Scientist: A leucine sits in a glycine-rich loop of our target, a phage protein from Staphylococcus, and the binder is a nanobody directed at that loop and the nearby strands.

The target sequence is: MSNQDLFDELEKKSYKLEDIFTKEEIKKYKAEDQLRAGKTQYVETGKDTATLYLSSAYTKTIAALGAGAISVISALTGGLVGAGVGGFLGSIAASNIDTSKGIYIKLKTKKNAAGEYVLTGEKWGYQ

The starting nanobody is: DVQLVESGGGSVQAGGSLRLSCAASGKTFSDYQMGWFRQAPGKEREGVAAGTPFSTLRYYADSVKGRFTVSLDNAENTVYLQMNSLKPEDTALYYCAARRNNGSISLRPEAYDYWGQGTQVTVSS

This is the structural model for those sequences.
Amino acid sequence: MSNQDLFDELEKKSYKLEDIFTKEEIKKYKAEDQLRAGKTQYVETGKDTATLYLSSAYTKTIAALGAGAISVISALTGGLVGAGVGGFLGSIAASNIDTSKGIYIKLKTKKNAAGEYVLTGEKWGYQ
Amino acid sequence: DVQLVESGGGSVQAGGSLRLSCAASGKTFSDYQMGWFRQAPGKEREGVAAGTPFSTLRYYADSVKGRFTVSLDNAENTVYLQMNSLKPEDTALYYCAARRNNGSISLRPEAYDYWGQGTQVTVSS
């Protein structure tokens, strides 16, 4: 999951990148993708737990779109991270978040109101 | 659209093992979660196991935990159900099913859109 993947998905969903990022930020994030270690990844940490690491480009997207970022993140995770984190992303966006930093989200499987298993946001922090 | 074909059913004695396969046709295997379901005579269809190709997270009915294992092979567009320590209560018509990924994984039959025709598993005592 690169910053370019995020930009492509945002444009596919008819968001304008210039509404979320400056031109200088877009250039910086594309250059960041050339680094050897990816800043965005999904890591399973247990039987029903995982950690989602997100670059600062994703942090800016969450700040701009709030819970609306869930459709973008869901598509980029193949539907794995979805409705069970939407409210959590809204909570993150409402925080005094430093969008110059990447974040992590710790996830745990829980049953939703329909009785289905979903990865749900438990806590978050800066990377 | 997804077409699903189950295979690997048969008759075994209690304590035995079987491996079911479900071949999915179409390039969209990665857009779907896959589930195994079963229906015994006179009973409602029930969820057995489910998972997605993007994750190692798997969910099982309590009655099969520790005995059954679902696995997915993305390269072959195939989902498997390894059934060990089989009991007569496992006797049923076993179905493979698919639904589009939506951020949840379900063992509820009503959540699934595409179904195979089933493969019979019979466990004699």
């Amino acid at each position: 999951m690169s910053n370019q993947d995020l930009f492509d998905e945002l444009e596919k969903k008819s968001y304008k990148l210039e509404d979320i990022f400056t031109k200088e930020e877009i250039k910086k994030y594309k250059a960041e993708d050339q680094l050897r270690a990816g800043k965005t990844q999904y890591v399973e940490t247990g039987k029903d737990t995982a950690t989602l690491y997100l670059s600062s480009a994703y942090t800016k997207t969450i700040a701009a779109l709030g819970a609306g970022a869930i459709s973008v993140i869901s598509a980029l995770t193949g539907g794995l991270v979805g409705a069970g984190v939407g409210g959590f992303l809204g909570s993150i966006a409402a925080s005094n978040i430093d969008t110059s930093k990447g974040i992590y989200i710790k996830l745990k499987t829980k049953k939703n109101a329909a009785g289905e298993y979903v990865l749900t946001g438990e806590k978050w922090g800066y990377q | 659209d997804v077409q699903l074909v189950e295979s690997g059913g048969g008759s075994v004695q209690a304590g035995g093992s079987l491996r079911l396969s479900c071949a999915a046709s179409g390039k969209t295997f990665s857009d779907y979660q896959m589930g195994w379901f079963r229906q015994a005579p006179g009973k409602e269809r029930e969820g057995v196991a489910a998972g997605t190709p993007f994750s190692t997270l798997r969910y099982y009915a309590d009655s099969v935990k520790g005995r059954f294992t679902v696995s997915l092979d993305n390269a072959e567009n195939t989902v498997y159900l390894q059934m060990n320590s089989l009991k007569p209560e496992d006797t049923a018509l076993y179905y493979c099913a698919a639904r589009r990924n939506n951020g949840s994984i379900s063992l509820r039959p009503e959540a699934y859109d595409y179904w195979g025709q089933g493969t019979q598993v019979t466990v004699s005592s």

Numbering runs sequentially along each chain, with no antibody scheme. What kind of evidence do we have?

Colleague: Every structure and every effect on binding here is a computed prediction, with nothing measured. Each design is made from the best design so far and compared with it.

Scientist: What does Leu107→Tyr do in the binder's CDR3?

Colleague: It is computed to be unfavorable. Leu107 only grazes the target's Tyr117, and with tyrosine the complex cannot be modelled reliably. A larger, stiffer ring may fit poorly here, though so faint a contact explains little.

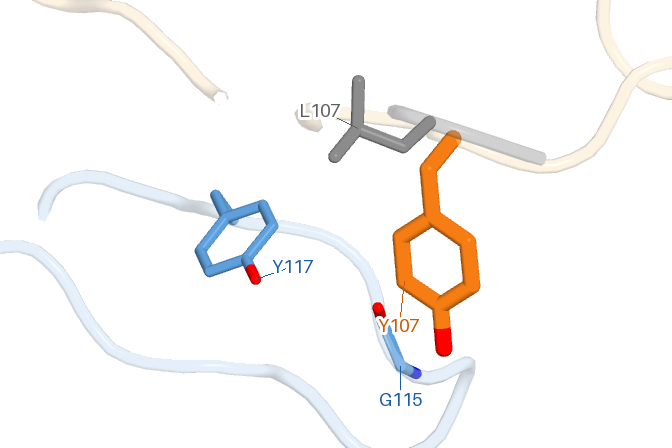
Leu107→Tyr is overlaid on the earlier pose near target Gly115 and Tyr117, with the old side chain gray, the new one orange and target residues blue. Here and below, any dashes link polar atoms that lie close in one sampled model; a bond that most other predictions lack is treated as absent in the text.

Scientist: And Tyr59→Met, in CDR2?

Colleague: That replacement is also computed to be unfavorable. Tyr59 hydrogen-bonds to the target's Thr109 and rests against both Thr109 and Tyr117. Methionine is hydrophobic but has neither ring nor hydroxyl, which may be why its placement is uncertain.

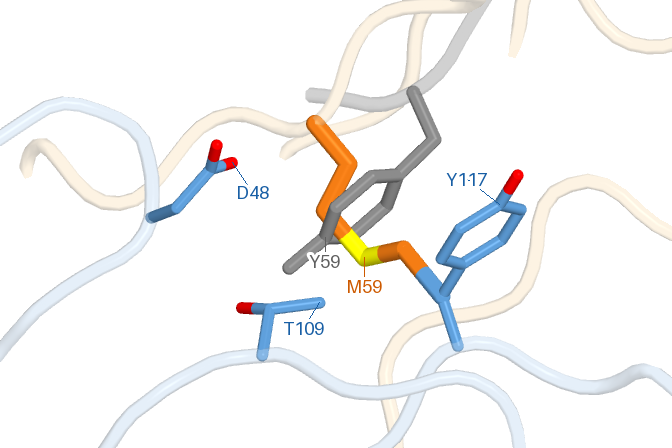
Tyr59→Met is shown with target Asp48, Thr109 and Tyr117.

Scientist: How does Arg108→Pro fare in CDR3?

Colleague: Its computed effect is unfavorable. Arg108 hydrogen-bonds to the backbone of the target's Ala114. Proline cannot donate a hydrogen bond and also constrains the loop. Either could matter, but no dependable structure emerges to tell them apart.

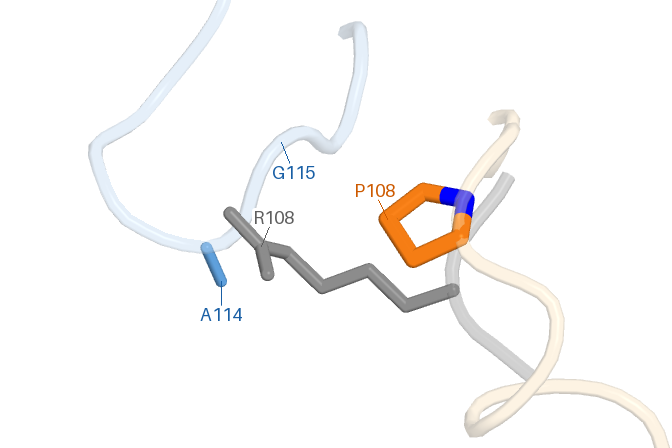
Arg108→Pro is shown with target Ala114 and Gly115.

Scientist: What about Tyr59→Ser?

Colleague: This is computed to be unfavorable, and the binding arrangement is unresolved. Serine has a hydroxyl, but is probably too short to reach the target's Thr109 or cover Tyr117. Taken with methionine, it suggests that the position benefits from a broad ring and a polar tip together.

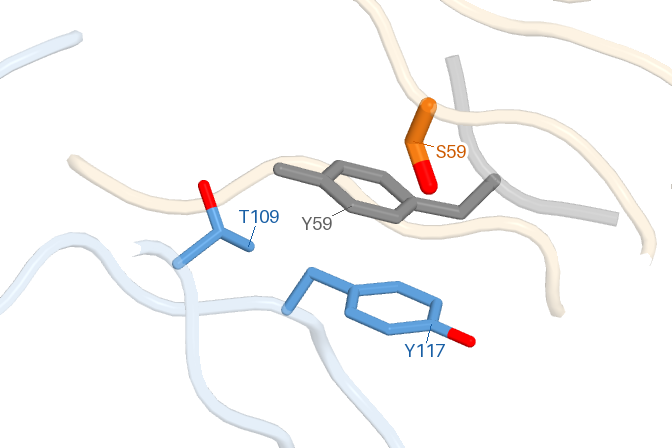
Tyr59→Ser is shown with target Thr109 and Tyr117.

Scientist: What happens with Ala111→Leu in CDR3?

Colleague: The change is computed to be unfavorable. Ala111 just brushes the target's Glu116, and the leucine design has no trustworthy placement. Hydrophobic bulk might suit that charged neighbor poorly, but this is an inference.

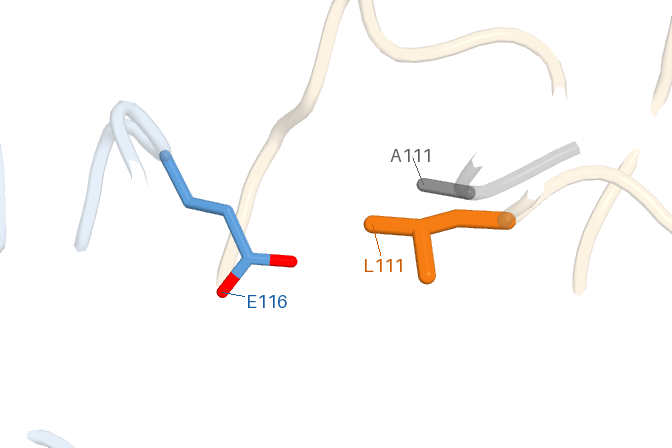
Ala111→Leu is shown with target Glu116.

Scientist: And Ile105→Leu, in the same loop?

Colleague: It comes out as computationally unfavorable. Ile105 makes a backbone-to-backbone hydrogen bond with the target's Tyr117, while the leucine complex is too uncertain to read. Leucine has the same backbone atoms, so the difference may lie in isoleucine's branching close to the main chain, which favors an extended shape for pairing with a strand.

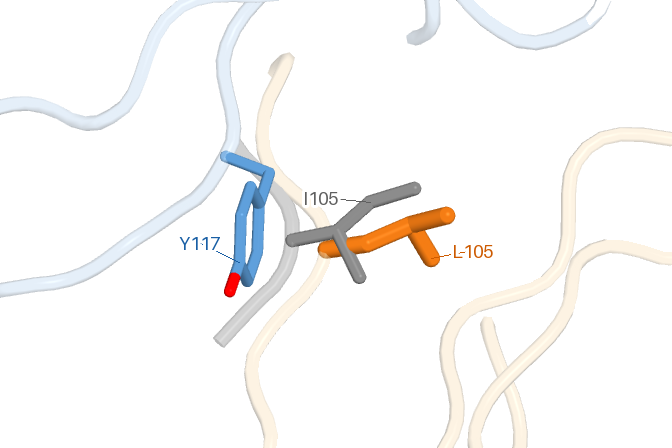
Ile105→Leu is shown with target Tyr117.

Scientist: Back in CDR2, what does Ser55→Gly do?

Colleague: It is computed to be neutral, so serine stays. Ser55 lies against the target's Leu80, whereas glycine only skims Tyr42, Glu44 and Leu80. The binder's Phe54 meanwhile gains contact with target Tyr42, Thr77 and Leu80, perhaps making up the difference.

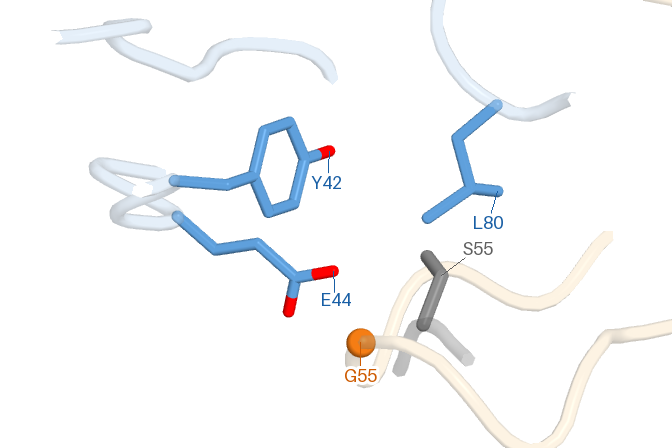
Ser55→Gly is shown with target Tyr42, Glu44 and Leu80.

Scientist: What about Gly103→Ile in CDR3?

Colleague: The computed result is unfavorable. Gly103 forms a backbone-to-backbone hydrogen bond with the target's Gly79, and with isoleucine the model cannot settle on an arrangement. Where main chains approach this closely, glycine's small size and flexibility may both help.

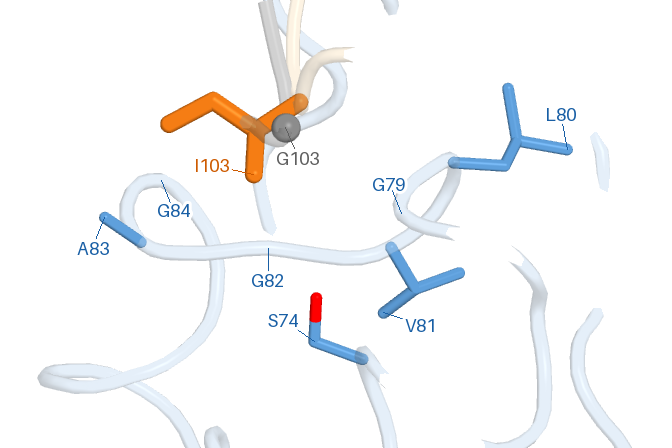
Gly103→Ile is shown with target Ser74 and the stretch from Gly79 to Gly84.

Scientist: How does Phe54→Ser turn out in CDR2?

Colleague: That is computed to be favorable, giving a new best design so far. Phe54 leans on the target's Gly78, while serine sits against Leu80. A smaller residue may let CDR2 settle more comfortably on this loop. However, the binder's Arg99 loses its salt bridge to target Glu116, and its Arg108 loses the hydrogen bond to target Ala114, so the contacts alone do not account for the gain.

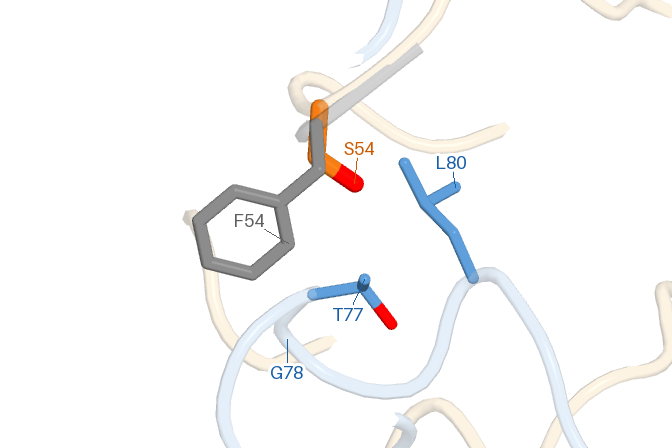
Phe54→Ser is shown with target Thr77, Gly78 and Leu80.

Scientist: With Ser54 carried forward, what does Ser30→Arg do in CDR1?

Colleague: It is computed to make no real difference and is not kept. Neither side chain has a lasting contact with the target, so the added charge seems to find no partner.

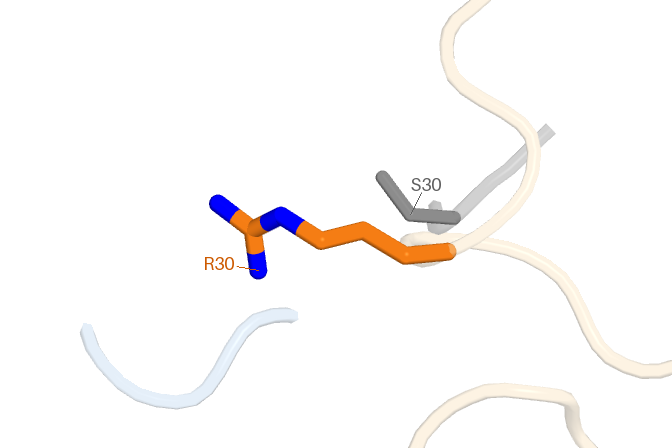
Ser30→Arg is shown with no target residue close enough to draw.

Scientist: And Pro53→Val in CDR2?

Colleague: This one is computed to be unfavorable. Neither proline nor valine consistently touches the target, so contacts offer no explanation. Proline may help shape CDR2 in this version of the loop.

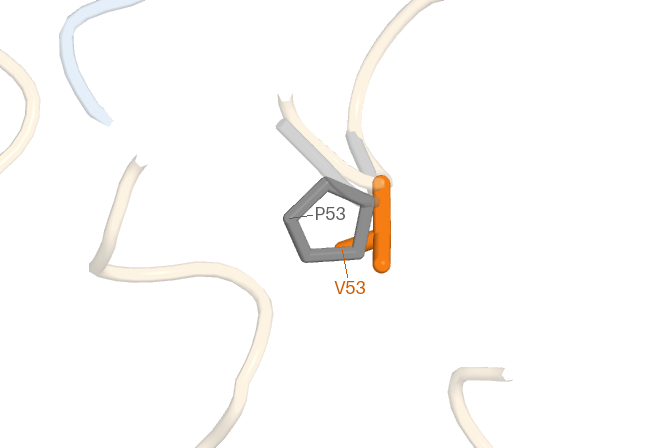
Pro53→Val is shown with no target residue close enough to draw.

Scientist: Next door, what about Thr52→Pro?

Colleague: The replacement is computed to be favorable and joins Ser54 in the best design so far. Threonine hardly reaches the target's Leu80, whereas proline's nonpolar ring nestles against it, a plausible match for a leucine. The binder's Tyr59 also gains a hydrogen bond to target Asp48, and its Gly103 a backbone hydrogen bond to target Leu119, although its Leu57 loses contact with Leu119. The benefit may therefore involve a wider adjustment.

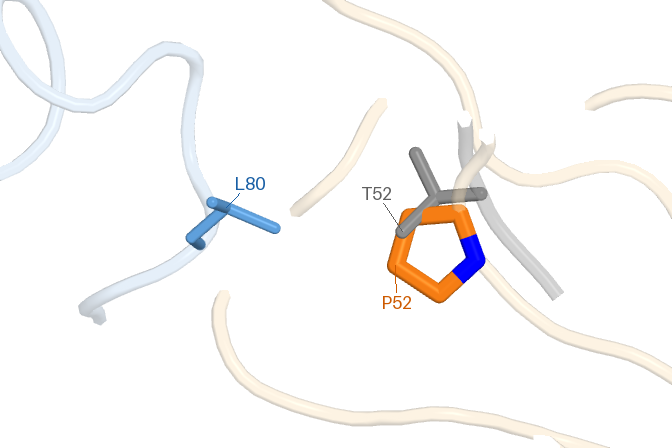
Thr52→Pro is shown with target Leu80.

Scientist: What does Asn101→Ser do in CDR3?

Colleague: It is computed to be strongly unfavorable. Asn101 hydrogen-bonds to the backbone of the target's Gly78 and lies against Gly79. Glycines leave their backbone accessible, and asparagine's amide is well suited to meet it. Serine may fall short, though its complex is too uncertain to confirm that.

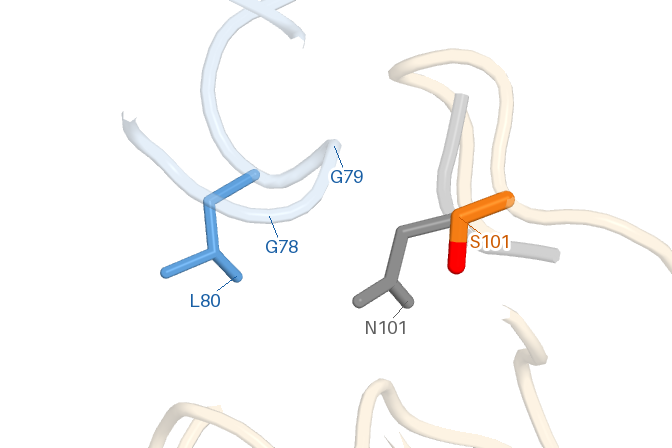
Asn101→Ser is shown with target Gly78, Gly79 and Leu80.

Scientist: How does Ser30→Arg fare now that Pro52 is present?

Colleague: Its computed effect is again neutral, and it is not adopted. Serine and arginine each make only glancing contact with the target's Gly78. The binder's Ser104 loses contact with target Val118, with little apparent consequence.

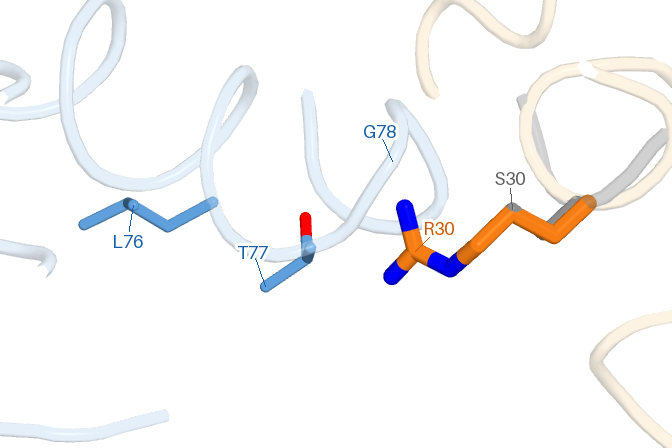
Ser30→Arg is shown with target Leu76, Thr77 and Gly78.

Scientist: What about Ser30→Arg/Pro53→Val/Thr56→Arg together?

Colleague: The combination is computed to be favorable, and all three enter the best design so far. In CDR2, Thr56 touches and hydrogen-bonds to the target's Glu44. Arg56 keeps the backbone hydrogen bond and forms a salt bridge, pairing its positive charge with the glutamate. Arg30 and Val53 have no persistent target contact.

Elsewhere, the binder's Asp31 meets target Gly78, its Ser55 hydrogen-bonds to Glu44, and its Leu57 returns to Leu119. Binder Gly103 loses its bond to target Leu119, and binder Ser104 its contact with Val118. The salt bridge is an appealing explanation, but Thr56→Arg is never tried alone, and Pro53→Val was unfavorable in a loop without Pro52, so the credit stays with the combination.

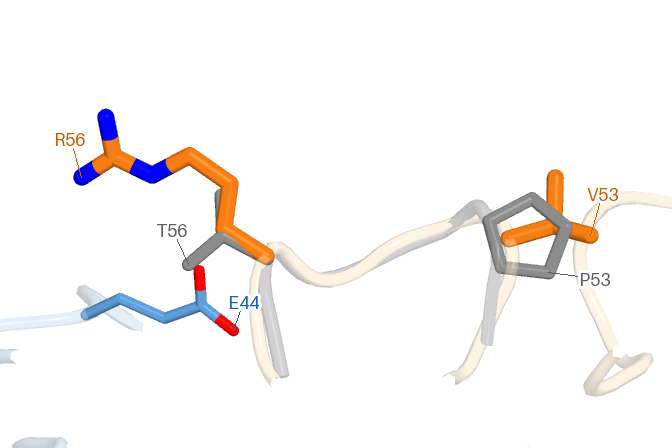
Thr56→Arg and Pro53→Val are shown with target Glu44.

Scientist: What happens with Gly103→Leu in CDR3?

Colleague: That is computed to be strongly unfavorable. Leucine retains the backbone hydrogen bond to the target's Gly79 and adds contact with Gly82 and Ala83, but the binder's Tyr59 loses both its hydrogen bond and its close fit to target Asp48. As with isoleucine, bulk here may disturb how the nanobody sits, and added local contact does not compensate.

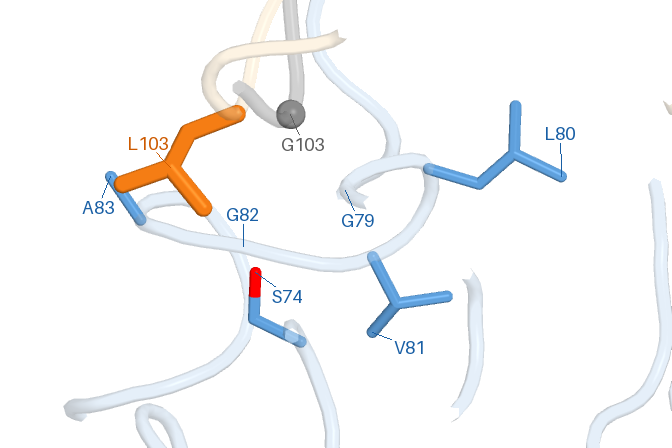
Gly103→Leu is shown with target Ser74 and the stretch from Gly79 to Ala83.

Scientist: And Asp31→Tyr in CDR1?

Colleague: It is computed to be neutral, so aspartate remains. Both side chains rest on the target's Gly78, which suggests some tolerance of size and charge. The binder's Arg56 gains a hydrogen bond to the backbone of target Glu44, without a clear overall benefit.

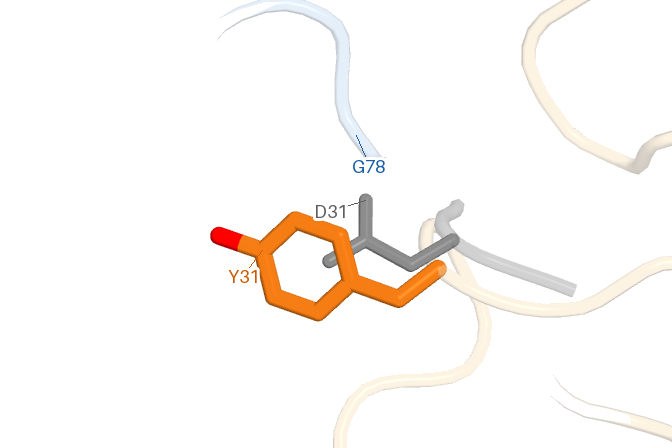
Asp31→Tyr is shown with target Gly78.

Scientist: Which design is best overall?

Colleague: The one carrying Ser30→Arg/Thr52→Pro/Pro53→Val/Phe54→Ser/Thr56→Arg. It is computed to be far more favorable than the start, and its interface is predicted with confidence.

Its sequence is: DVQLVESGGGSVQAGGSLRLSCAASGKTFRDYQMGWFRQAPGKEREGVAAGPVSSRLRYYADSVKGRFTVSLDNAENTVYLQMNSLKPEDTALYYCAARRNNGSISLRPEAYDYWGQGTQVTVSS

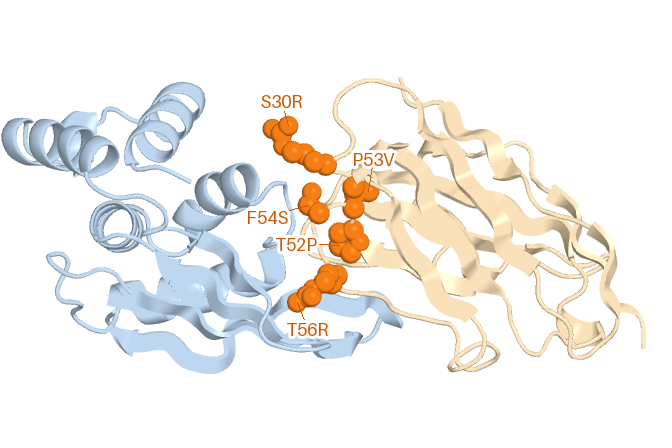
The final complex is shown with the target pale blue, the binder pale orange and the side chains that differ from the start as orange spheres.

Scientist: So what does this target want from a binder?

Colleague: The predictions favor a CDR3 that meets the target's backbone closely. That means Asn101 with its amide reaching target Gly78, Gly103 free of a side chain beside target Gly79, and Ile105 paired with target Tyr117. The binder's Ser104 and Ser106 offer hydrogen bonds to target Glu116, with Arg108 alongside.

In CDR2, they favor Tyr59, whose ring and hydroxyl together engage target Asp48, Thr109 and Tyr117. Near the target's Leu80, they prefer a nonpolar proline at binder position 52 and a small serine over phenylalanine at 54. Hydrophobic Leu57 covers target Leu119, and positively charged Arg56 complements target Glu44, though its support comes only from a combination. CDR1 positions 30 and 31 appear more tolerant.

The predictions argue against bulk at binder positions 103, 107 and 111, proline at 108, leucine at 105, shortening Asn101 to serine, and giving up either the ring or the polar reach of Tyr59.